# Nanobody variants against a Bacillales ABM domain protein

A glutamate sat on a helix in the middle of the binding site, a charged side chain with a phenylalanine and several aliphatic residues for neighbours. It belonged to the target, an ABM domain-containing protein from Bacillales.

Target sequence: MIIIHAFLKVEPIHRNEFLEQAKKVTMPSQEEEGNISYQFFEDPEQPNEFVFIEKWKDQAAITYHEQTSHFKTFVSNVPGLLREPLHVELFEAAARQ

Starting nanobody: EVQLVESGGGVVQPGGSLRLSCAASGSISNIVYMYWYRQAAGIERELIATISFLGFTEYVDSVKGRFTISRDNSENTMYLQMNSLRAEDTGLYYCAADNNPDPDNPDYWGQGTLVTVSS

The two are predicted to dock like this:
């Protein structure tokens, strides 16, 4: 299982467009066969700071995800909405039994 | 249109290190995968490393543990850190990129940067 944390610090003027883009990528990503979970959250103490928390079966699932139209739309439209470059953390993990 | 420009090539002794850079410009929203290839004189280009937009990497066995690919999406730049260089690493190093992964025929190519490993 692979866990992805994608941290996004959104320019306040772009908040509404960011939320639209985040919603557009979320449901199609959840429908991918290799997706275990896909959600985004906002820090209640840091407005416009978001994290996507994603779980994928394996690297092949993420390679497929990166080829989808919903992923490509997101990476095309979202970087210009951010105050800082997007930051990604990757973890290889096993669920505890 | 995407343009890729490599830099950082040079002459180095065996056991030495170099860091290559590949800067992307133009319609860069279509770049999801980036690659390093190398070509020694008289042989076909070979894929040596791949990095995805999310940072997943793959290497051929001959460079694994010695070379590290990385990418800075904010600067649209990919890097290749080459350590423990050997004479067989001599060649022209190409950056390539695509939207859909096709390591046999990437969509975009740089012009190459020369690496010479000589005693």
């Amino acid at each position: 299982m692979i866990i992805i944390h994608a941290f996004l610090k959104v320019e306040p003027i772009h908040r509404n467009e960011f939320l639209e883009q985040a919603k557009k990528v979320t449901m199609p990503s959840q429908e991918e066969e290799g997706n275990i979970s896909y959600q985004f959250f906002e820090d209640p103490e840091q407005p416009n700071e978001f994290v996507f928390i994603e779980k994928w079966k394996d690297q092949a699932a993420i390679t497929y995800h990166e080829q989808t139209s919903h992923f490509k739309t997101f990476v095309s439209n979202v970087p210009g909405l951010l105050r800082e470059p997007l930051h990604v953390e990757l973890f290889e993990a096993a669920a505890r039994q | 249109e995407v343009q890729l420009v490599e830099s950082g090539g040079g002459v180095v002794q065996p056991g030495g290190s170099l860091r290559l850079s590949c800067a992307a410009s133009g319609s860069i929203s279509n770049i999801v995968y980036m690659y390093w290839y190398r070509q020694a004189a008289g042989i076909e280009r070979e894929l040596i490393a791949t990095i995805s937009f999310l940072g997943f990497t793959e290497y051929v066995d001959s460079v694994k543990g010695r070379f590290t690919i990385s990418r800075d999406n904010s600067e649209n730049t990919m890097y290749l850190q080459m350590n423990s260089l050997r004479a067989e690493d001599t060649g022209l190093y190409y950056c390539a990129a695509d939207n859909n992964p096709d390591p046999d025929n990437p969509d975009y190519w740089g012009q190459g940067t020369l690496v010479t490993v000589s005693s």

Every structure and binding outcome here was a prediction from a modelled interface, with nothing measured. Residues are numbered sequentially along each chain, without an antibody numbering scheme.

That glutamate, target E66, initially formed hydrogen bonds with the binder's CDR2, through S52 and the backbone of F53 and L54. CDR1 and CDR3 met the target's helical surface around Q67 and K72, while framework S74 rested on target P85. Each candidate was made from the best design so far, called the reference, and compared with it.

## 1. F53→V

Binder F53 lay against target F71 and V75, with its backbone bonded to E66. Valine here was predicted to weaken binding sharply. The candidate could not be placed reliably on the target, but a short, branched side chain probably could not cover the surface that the ring had covered.

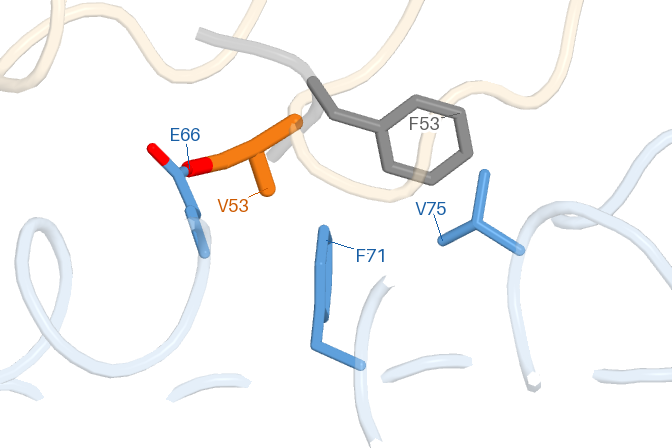
F53→V, with the old side chain gray, the new one orange, and target E66, F71 and V75 blue. In every panel, a dashed line is a polar contact in that particular model; the text follows the consensus of the predictions, so the two can differ.

## 2. L54→R/F56→N

Binder L54 touched target E66 and F71, while F56 spread across target I2, I4, Q59, I62 and L90. The pair was predicted to weaken binding greatly, and no dependable pose emerged. Charged and polar groups were probably costly to bury on this largely nonpolar surface, though either change could have dominated.

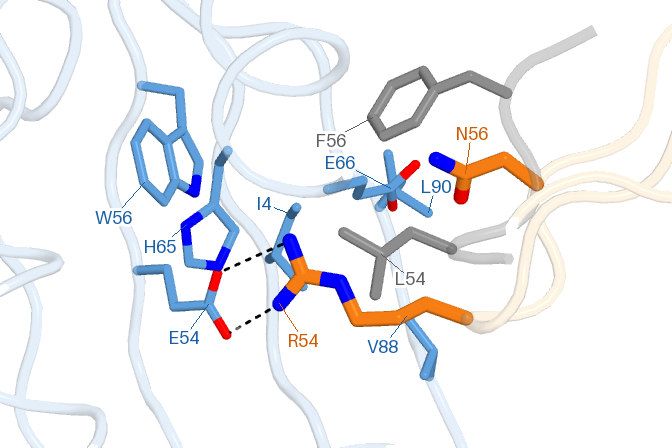
L54→R/F56→N near target I4, H65, E66, V88 and L90.

## 3. V32→I/Y33→F

In CDR1, V32 rested on target K72, and Y33 lay against target Q67 and hydrogen-bonded to the backbone of T63. These changes were predicted to strengthen binding, and the candidate became the reference.

I32 reached target E66 and F71 as well as K72. F33 gave up the hydrogen bond but sat against target T63 and Q67, and binder L54 picked up target V88. Closer nonpolar packing plausibly outweighed the lost bond, although neither change was tested alone.

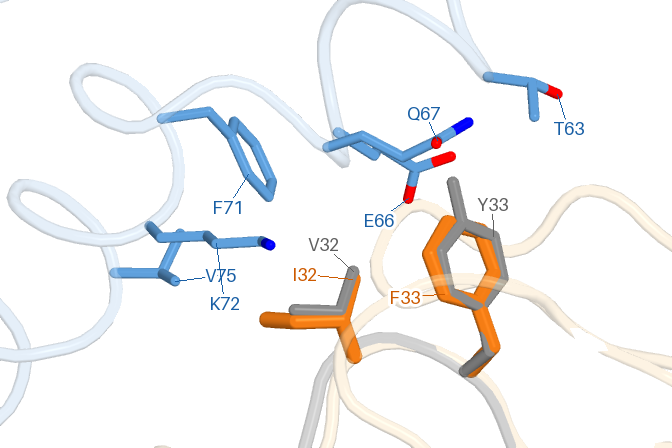
V32→I/Y33→F beside target T63, E66, Q67, F71 and K72.

## 4. F33→L/F53→L

Leucine replaced both the binder ring on target T63 and Q67 and the one on target F71 and V75. Binding was predicted to weaken severely. L53 still met F71 and V75, but its backbone bond to E66 was gone, and L33 found no stable partner. Binder S29 and N99 also lost target S76 and K72, respectively. Hydrophobicity alone apparently could not replace the flat rings.

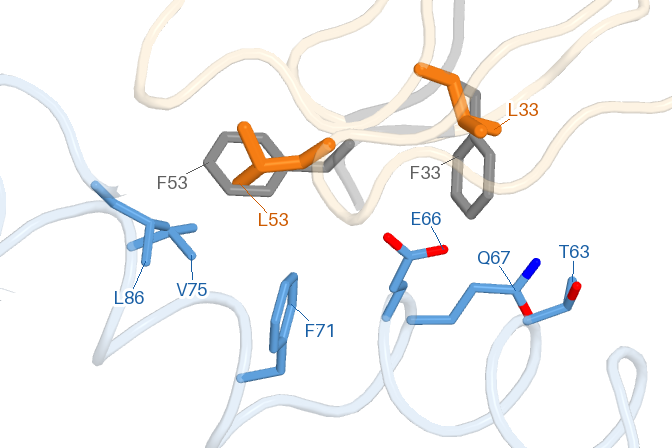
F33→L/F53→L with target T63, E66, Q67, F71 and V75.

## 5. F53→L/L54→K

Binder F53 and L54 together covered target F71, V75 and V88, and their backbone held E66. This candidate was predicted to weaken binding drastically and had no trustworthy pose. A likely cost was the lysine's charge among nonpolar side chains, on top of the missing ring.

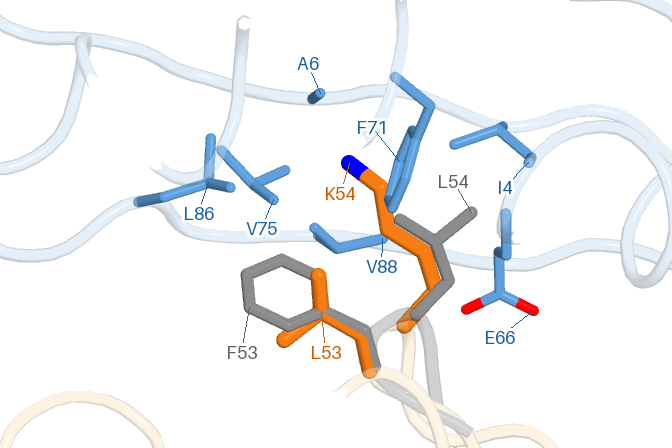
F53→L/L54→K laid onto the reference's pose, near target I4, E66, F71, V75 and V88.

## 6. F53→P/L54→V

The same binder pair, seated on target E66, F71, V75 and V88, became proline and valine. The prediction was for much weaker binding, with the placement uncertain. Proline has no amide hydrogen to offer a carboxylate, and both side chains were smaller, so hydrogen bonding and packing may both have suffered.

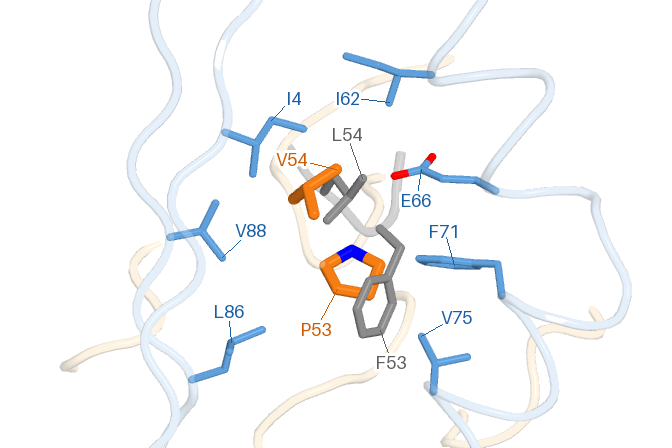
F53→P/L54→V among target I62, E66, F71, V75 and V88.

## 7. F53→N/G55→I

Binder F53 leaned on target F71 and V75, whereas G55 only grazed target L90. Changing both was predicted to weaken binding by a wide margin. No convincing complex was obtained, but asparagine seemed a poor match for the nonpolar patch, and isoleucine may have restricted the loop where glycine let it bend.

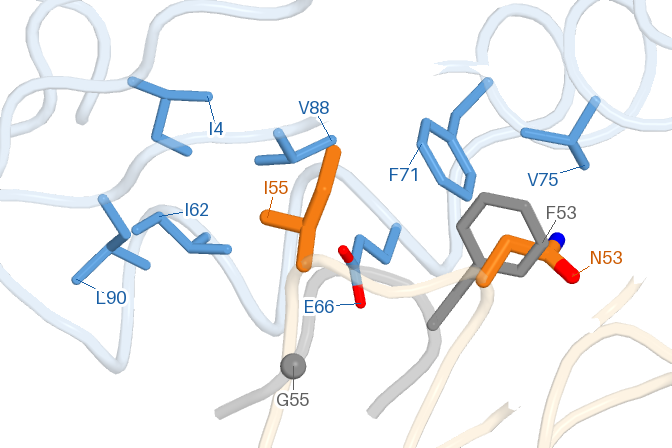
F53→N/G55→I near target E66, F71, V75 and L90.

## 8. F53→I/L54→H

Isoleucine and histidine took over the binder positions that covered target F71, V75 and V88 and bonded to E66. They were predicted to weaken binding greatly.

I53 touched target E66, F71 and V75 but lost its backbone bond. H54 kept its own, added a side-chain bond to E66 and reached target I4 and I62. Farther out, binder S29, F33 and S74 lost target S76, T63 and P85, respectively, suggesting that the local fit came at the expense of the overall seating.

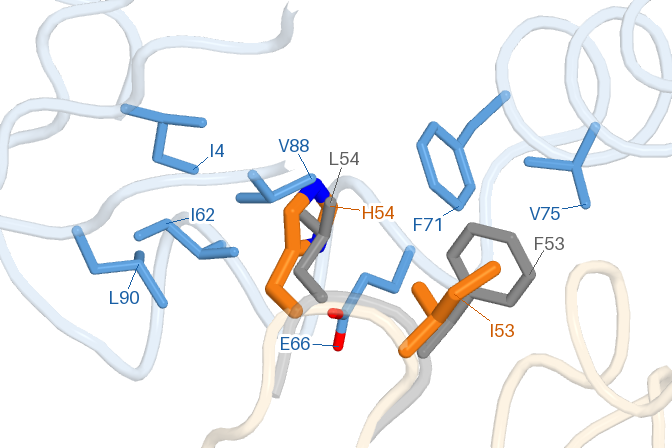
F53→I/L54→H with target I4, I62, E66, F71 and V75.

## 9. F33→Y/L54→N

Binder F33, on target T63 and Q67, returned to tyrosine, and L54, on target E66, F71 and V88, became asparagine. Predicted binding weakened steeply. Y33 only brushed the helix. N54 bonded to target E66 and touched I4 but left F71 and V88, while binder F53 lost its backbone bond. An added polar contact apparently did not repay the lost packing.

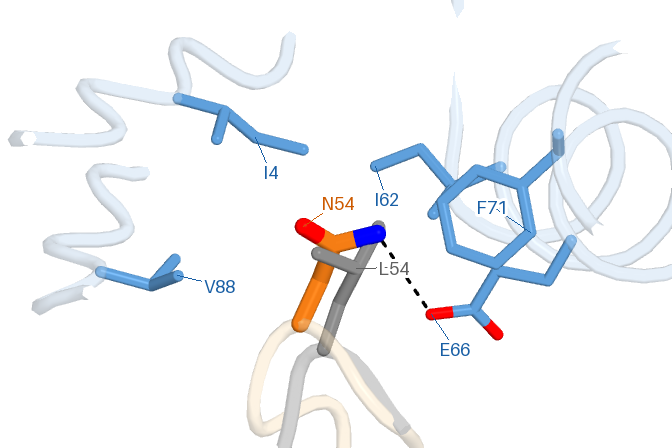
L54→N beside target I4, I62, E66, F71 and V88.

## 10. G55→K/T57→I

Binder G55 and T57 made only glancing contact with target L90 and Q59, respectively. The changes were predicted to weaken binding. Both new side chains remained peripheral, yet binder I32 and N99 lost their hold on target K72. An altered CDR2 shape might have shifted the other loops.

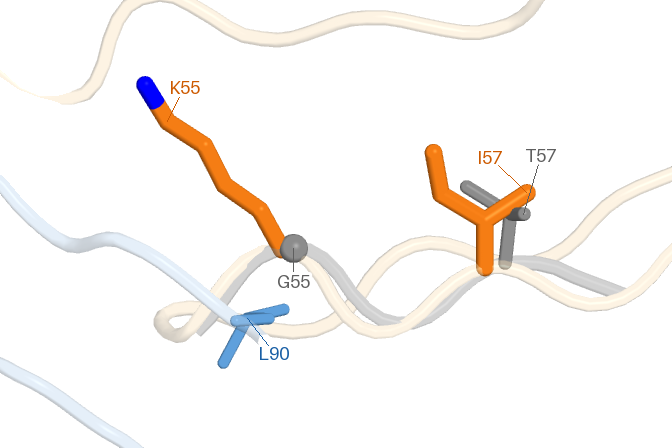
G55→K/T57→I near target L90.

## 11. F56→I/N99→S

In the reference, F56 covered target I2, Q59, I62 and L90, and N99 in CDR3 both touched and hydrogen-bonded to target K72. This pair was predicted to strengthen binding and was carried forward in the new reference.

I56 retained target Q59 and I62, S99 kept a bond to K72, and binder I32 lost its contact with that lysine. The sparser contacts did not explain the gain. Smaller side chains may have fitted with less strain, but neither change could be credited separately.

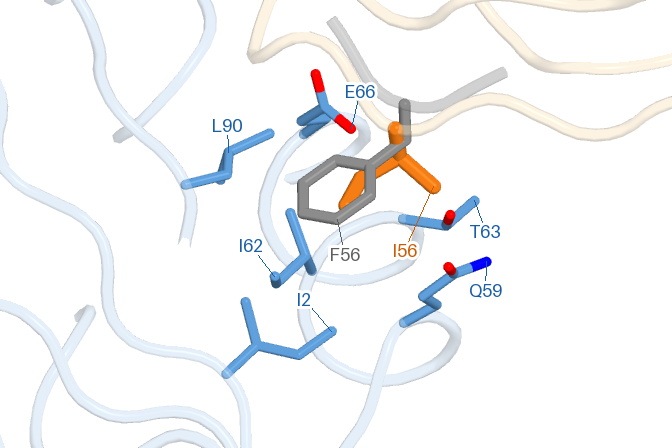
F56→I with target I2, Q59, I62 and L90.

## 12. I32→V/F33→I

Binder I32 now sat on target E66 and F71, and F33 on target T63, E66 and Q67. Shrinking both was predicted to weaken binding severely. V32 just skimmed target V75, and I33 made no lasting contact. Binder S74 and P101 also came away, while framework N73 bonded to the backbone of target L86. The nanobody may have tilted once CDR1 lost its support.

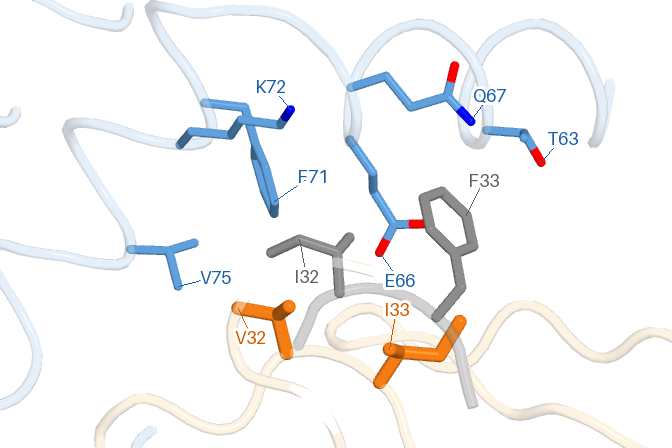
I32→V/F33→I near target T63, E66, Q67, F71 and V75.

## 13. F53→N/P101→T

In this reference, binder F53 reached target L86 as well as F71 and V75, and P101 rested on target Q67. The candidate was predicted to weaken binding sharply, and its pose was unresolved. Replacing the ring with a small amide was the likelier cause, though threonine's share remained unknown.

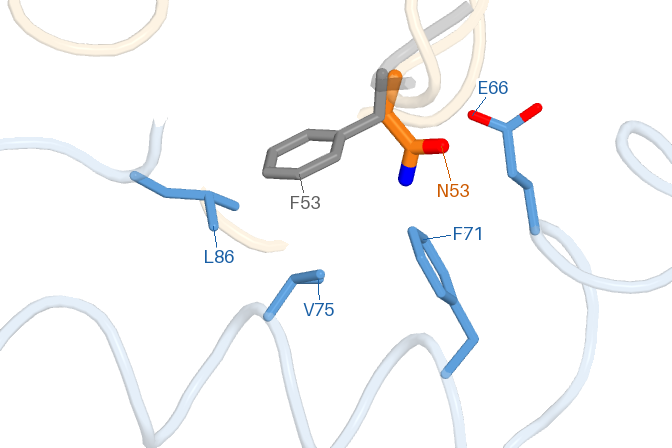
F53→N laid onto the reference's pose, beside target E66, F71, V75 and L86.

## 14. G55→I/T57→I

Binder G55 and T57, at the fringes of target L90 and Q59, both became isoleucine. Weaker binding was predicted. The contacts were essentially unchanged and offered no explanation. As in candidate 10, the cost could have come from losing glycine's backbone freedom, from the shared T57→I change, or both.

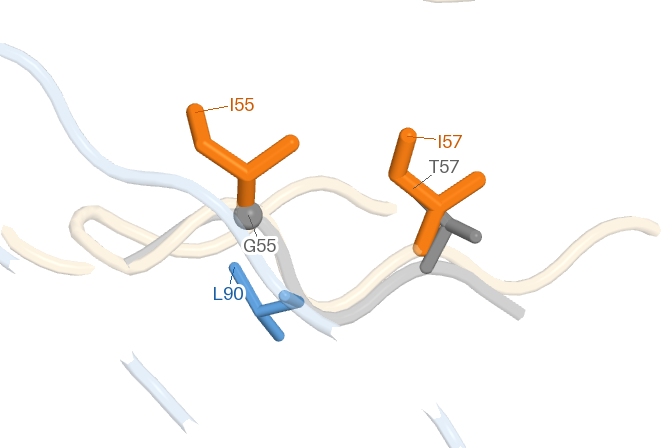
G55→I/T57→I beside target L90.

## 15. N30→G

N30 in CDR1 had no persistent partner on the target. Glycine was predicted to leave binding about the same, and the change was not kept. G30 made no regular contact either, consistent with a side chain that contributed little.

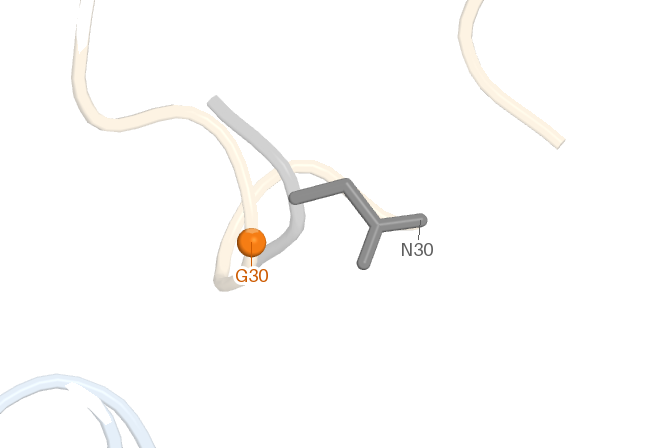
N30→G, with no target residue close enough to be drawn.

## 16. L54→Q

Binder L54 nestled among target I62, E66, F71 and V88. Glutamine was predicted to weaken binding. Q54 preserved the backbone bond and still touched E66 and F71, but it lost I62 and V88, and binder F53 slipped off target L86. This single change suggested that the position needed a nonpolar tip to meet the target's aliphatic residues.

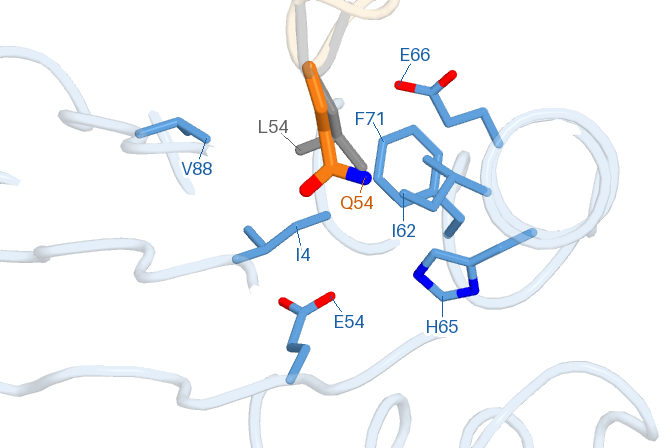
L54→Q among target I4, I62, E66, F71 and V88.

## 17. F53→L

Here leucine alone replaced the binder ring that spanned target F71, V75 and L86. The change was predicted to weaken binding. L53 kept the backbone bond to target E66 and the contacts with F71 and V75, but fell short of L86. The penalty was milder than valine's against the starting design, perhaps because leucine retained more of the ring's reach.

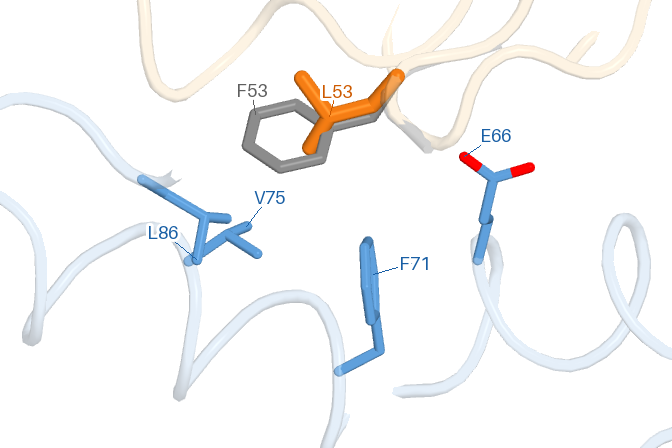
F53→L with target E66, F71, V75 and L86.

## 18. P101→Y

P101 in CDR3 lay against target Q67. Tyrosine was predicted to strengthen binding, making this candidate the reference.

Y101 settled against target T63 and formed a backbone hydrogen bond to Q67. Binder I32 regained target K72, while F53 lost target L86. Replacing proline freed an amide hydrogen and supplied a broad ring, and either could have helped. Contact with L86 was evidently dispensable here, so it may not have been the whole explanation for candidate 17.

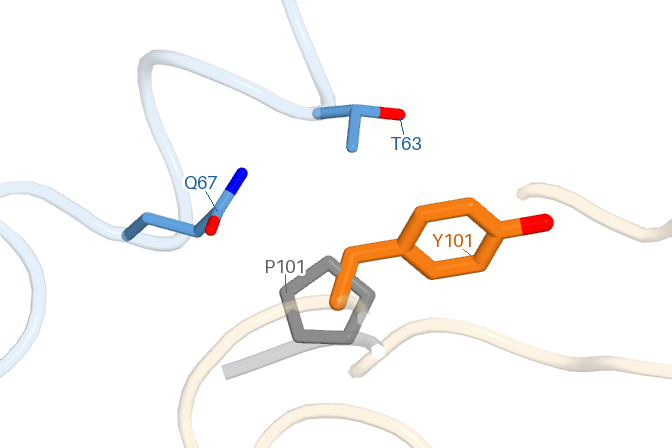
P101→Y beside target T63 and Q67.

## The final design and what the target favored

Candidate 18 was the best overall. It carried V32→I/Y33→F/F56→I/N99→S/P101→Y, had a confidently modelled interface, and was predicted to bind far more strongly than the start.

Final sequence: EVQLVESGGGVVQPGGSLRLSCAASGSISNIIFMYWYRQAAGIERELIATISFLGITEYVDSVKGRFTISRDNSENTMYLQMNSLRAEDTGLYYCAADSNYDPDNPDYWGQGTLVTVSS

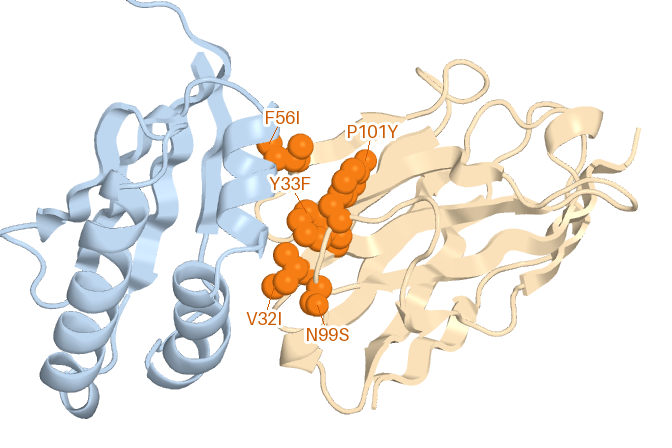
The final complex, with the target pale blue, the binder pale orange, and side chains that differ from the start as orange spheres.

The predictions favored a binder that held target E66 through S52 and the backbone of positions 53 and 54, with nonpolar packing around those bonds. Phenylalanine at 53 suited target F71 and V75, and leucine at 54 suited target F71 and V88. Single changes supported both choices. Position 56 accepted isoleucine against target Q59, I62 and L90, so it did not need a ring.

Along the target's helical surface, the favored binder residues were isoleucine at 32, phenylalanine at 33 and tyrosine at 101, with both aromatic residues meeting target T63 and Q67. Of these, only the tyrosine was tested alone. Polar residues completed the edge, with binder S99 and N100 bonding to target K72, and binder E58 to target Q59.

The predictions argued against smaller or polar residues at binder position 53 and polar or charged ones at 54, even when they added a bond to target E66. On the less certain evidence of paired changes, they also disfavored aliphatic residues at 33, asparagine at 56, and larger replacements for G55 and T57.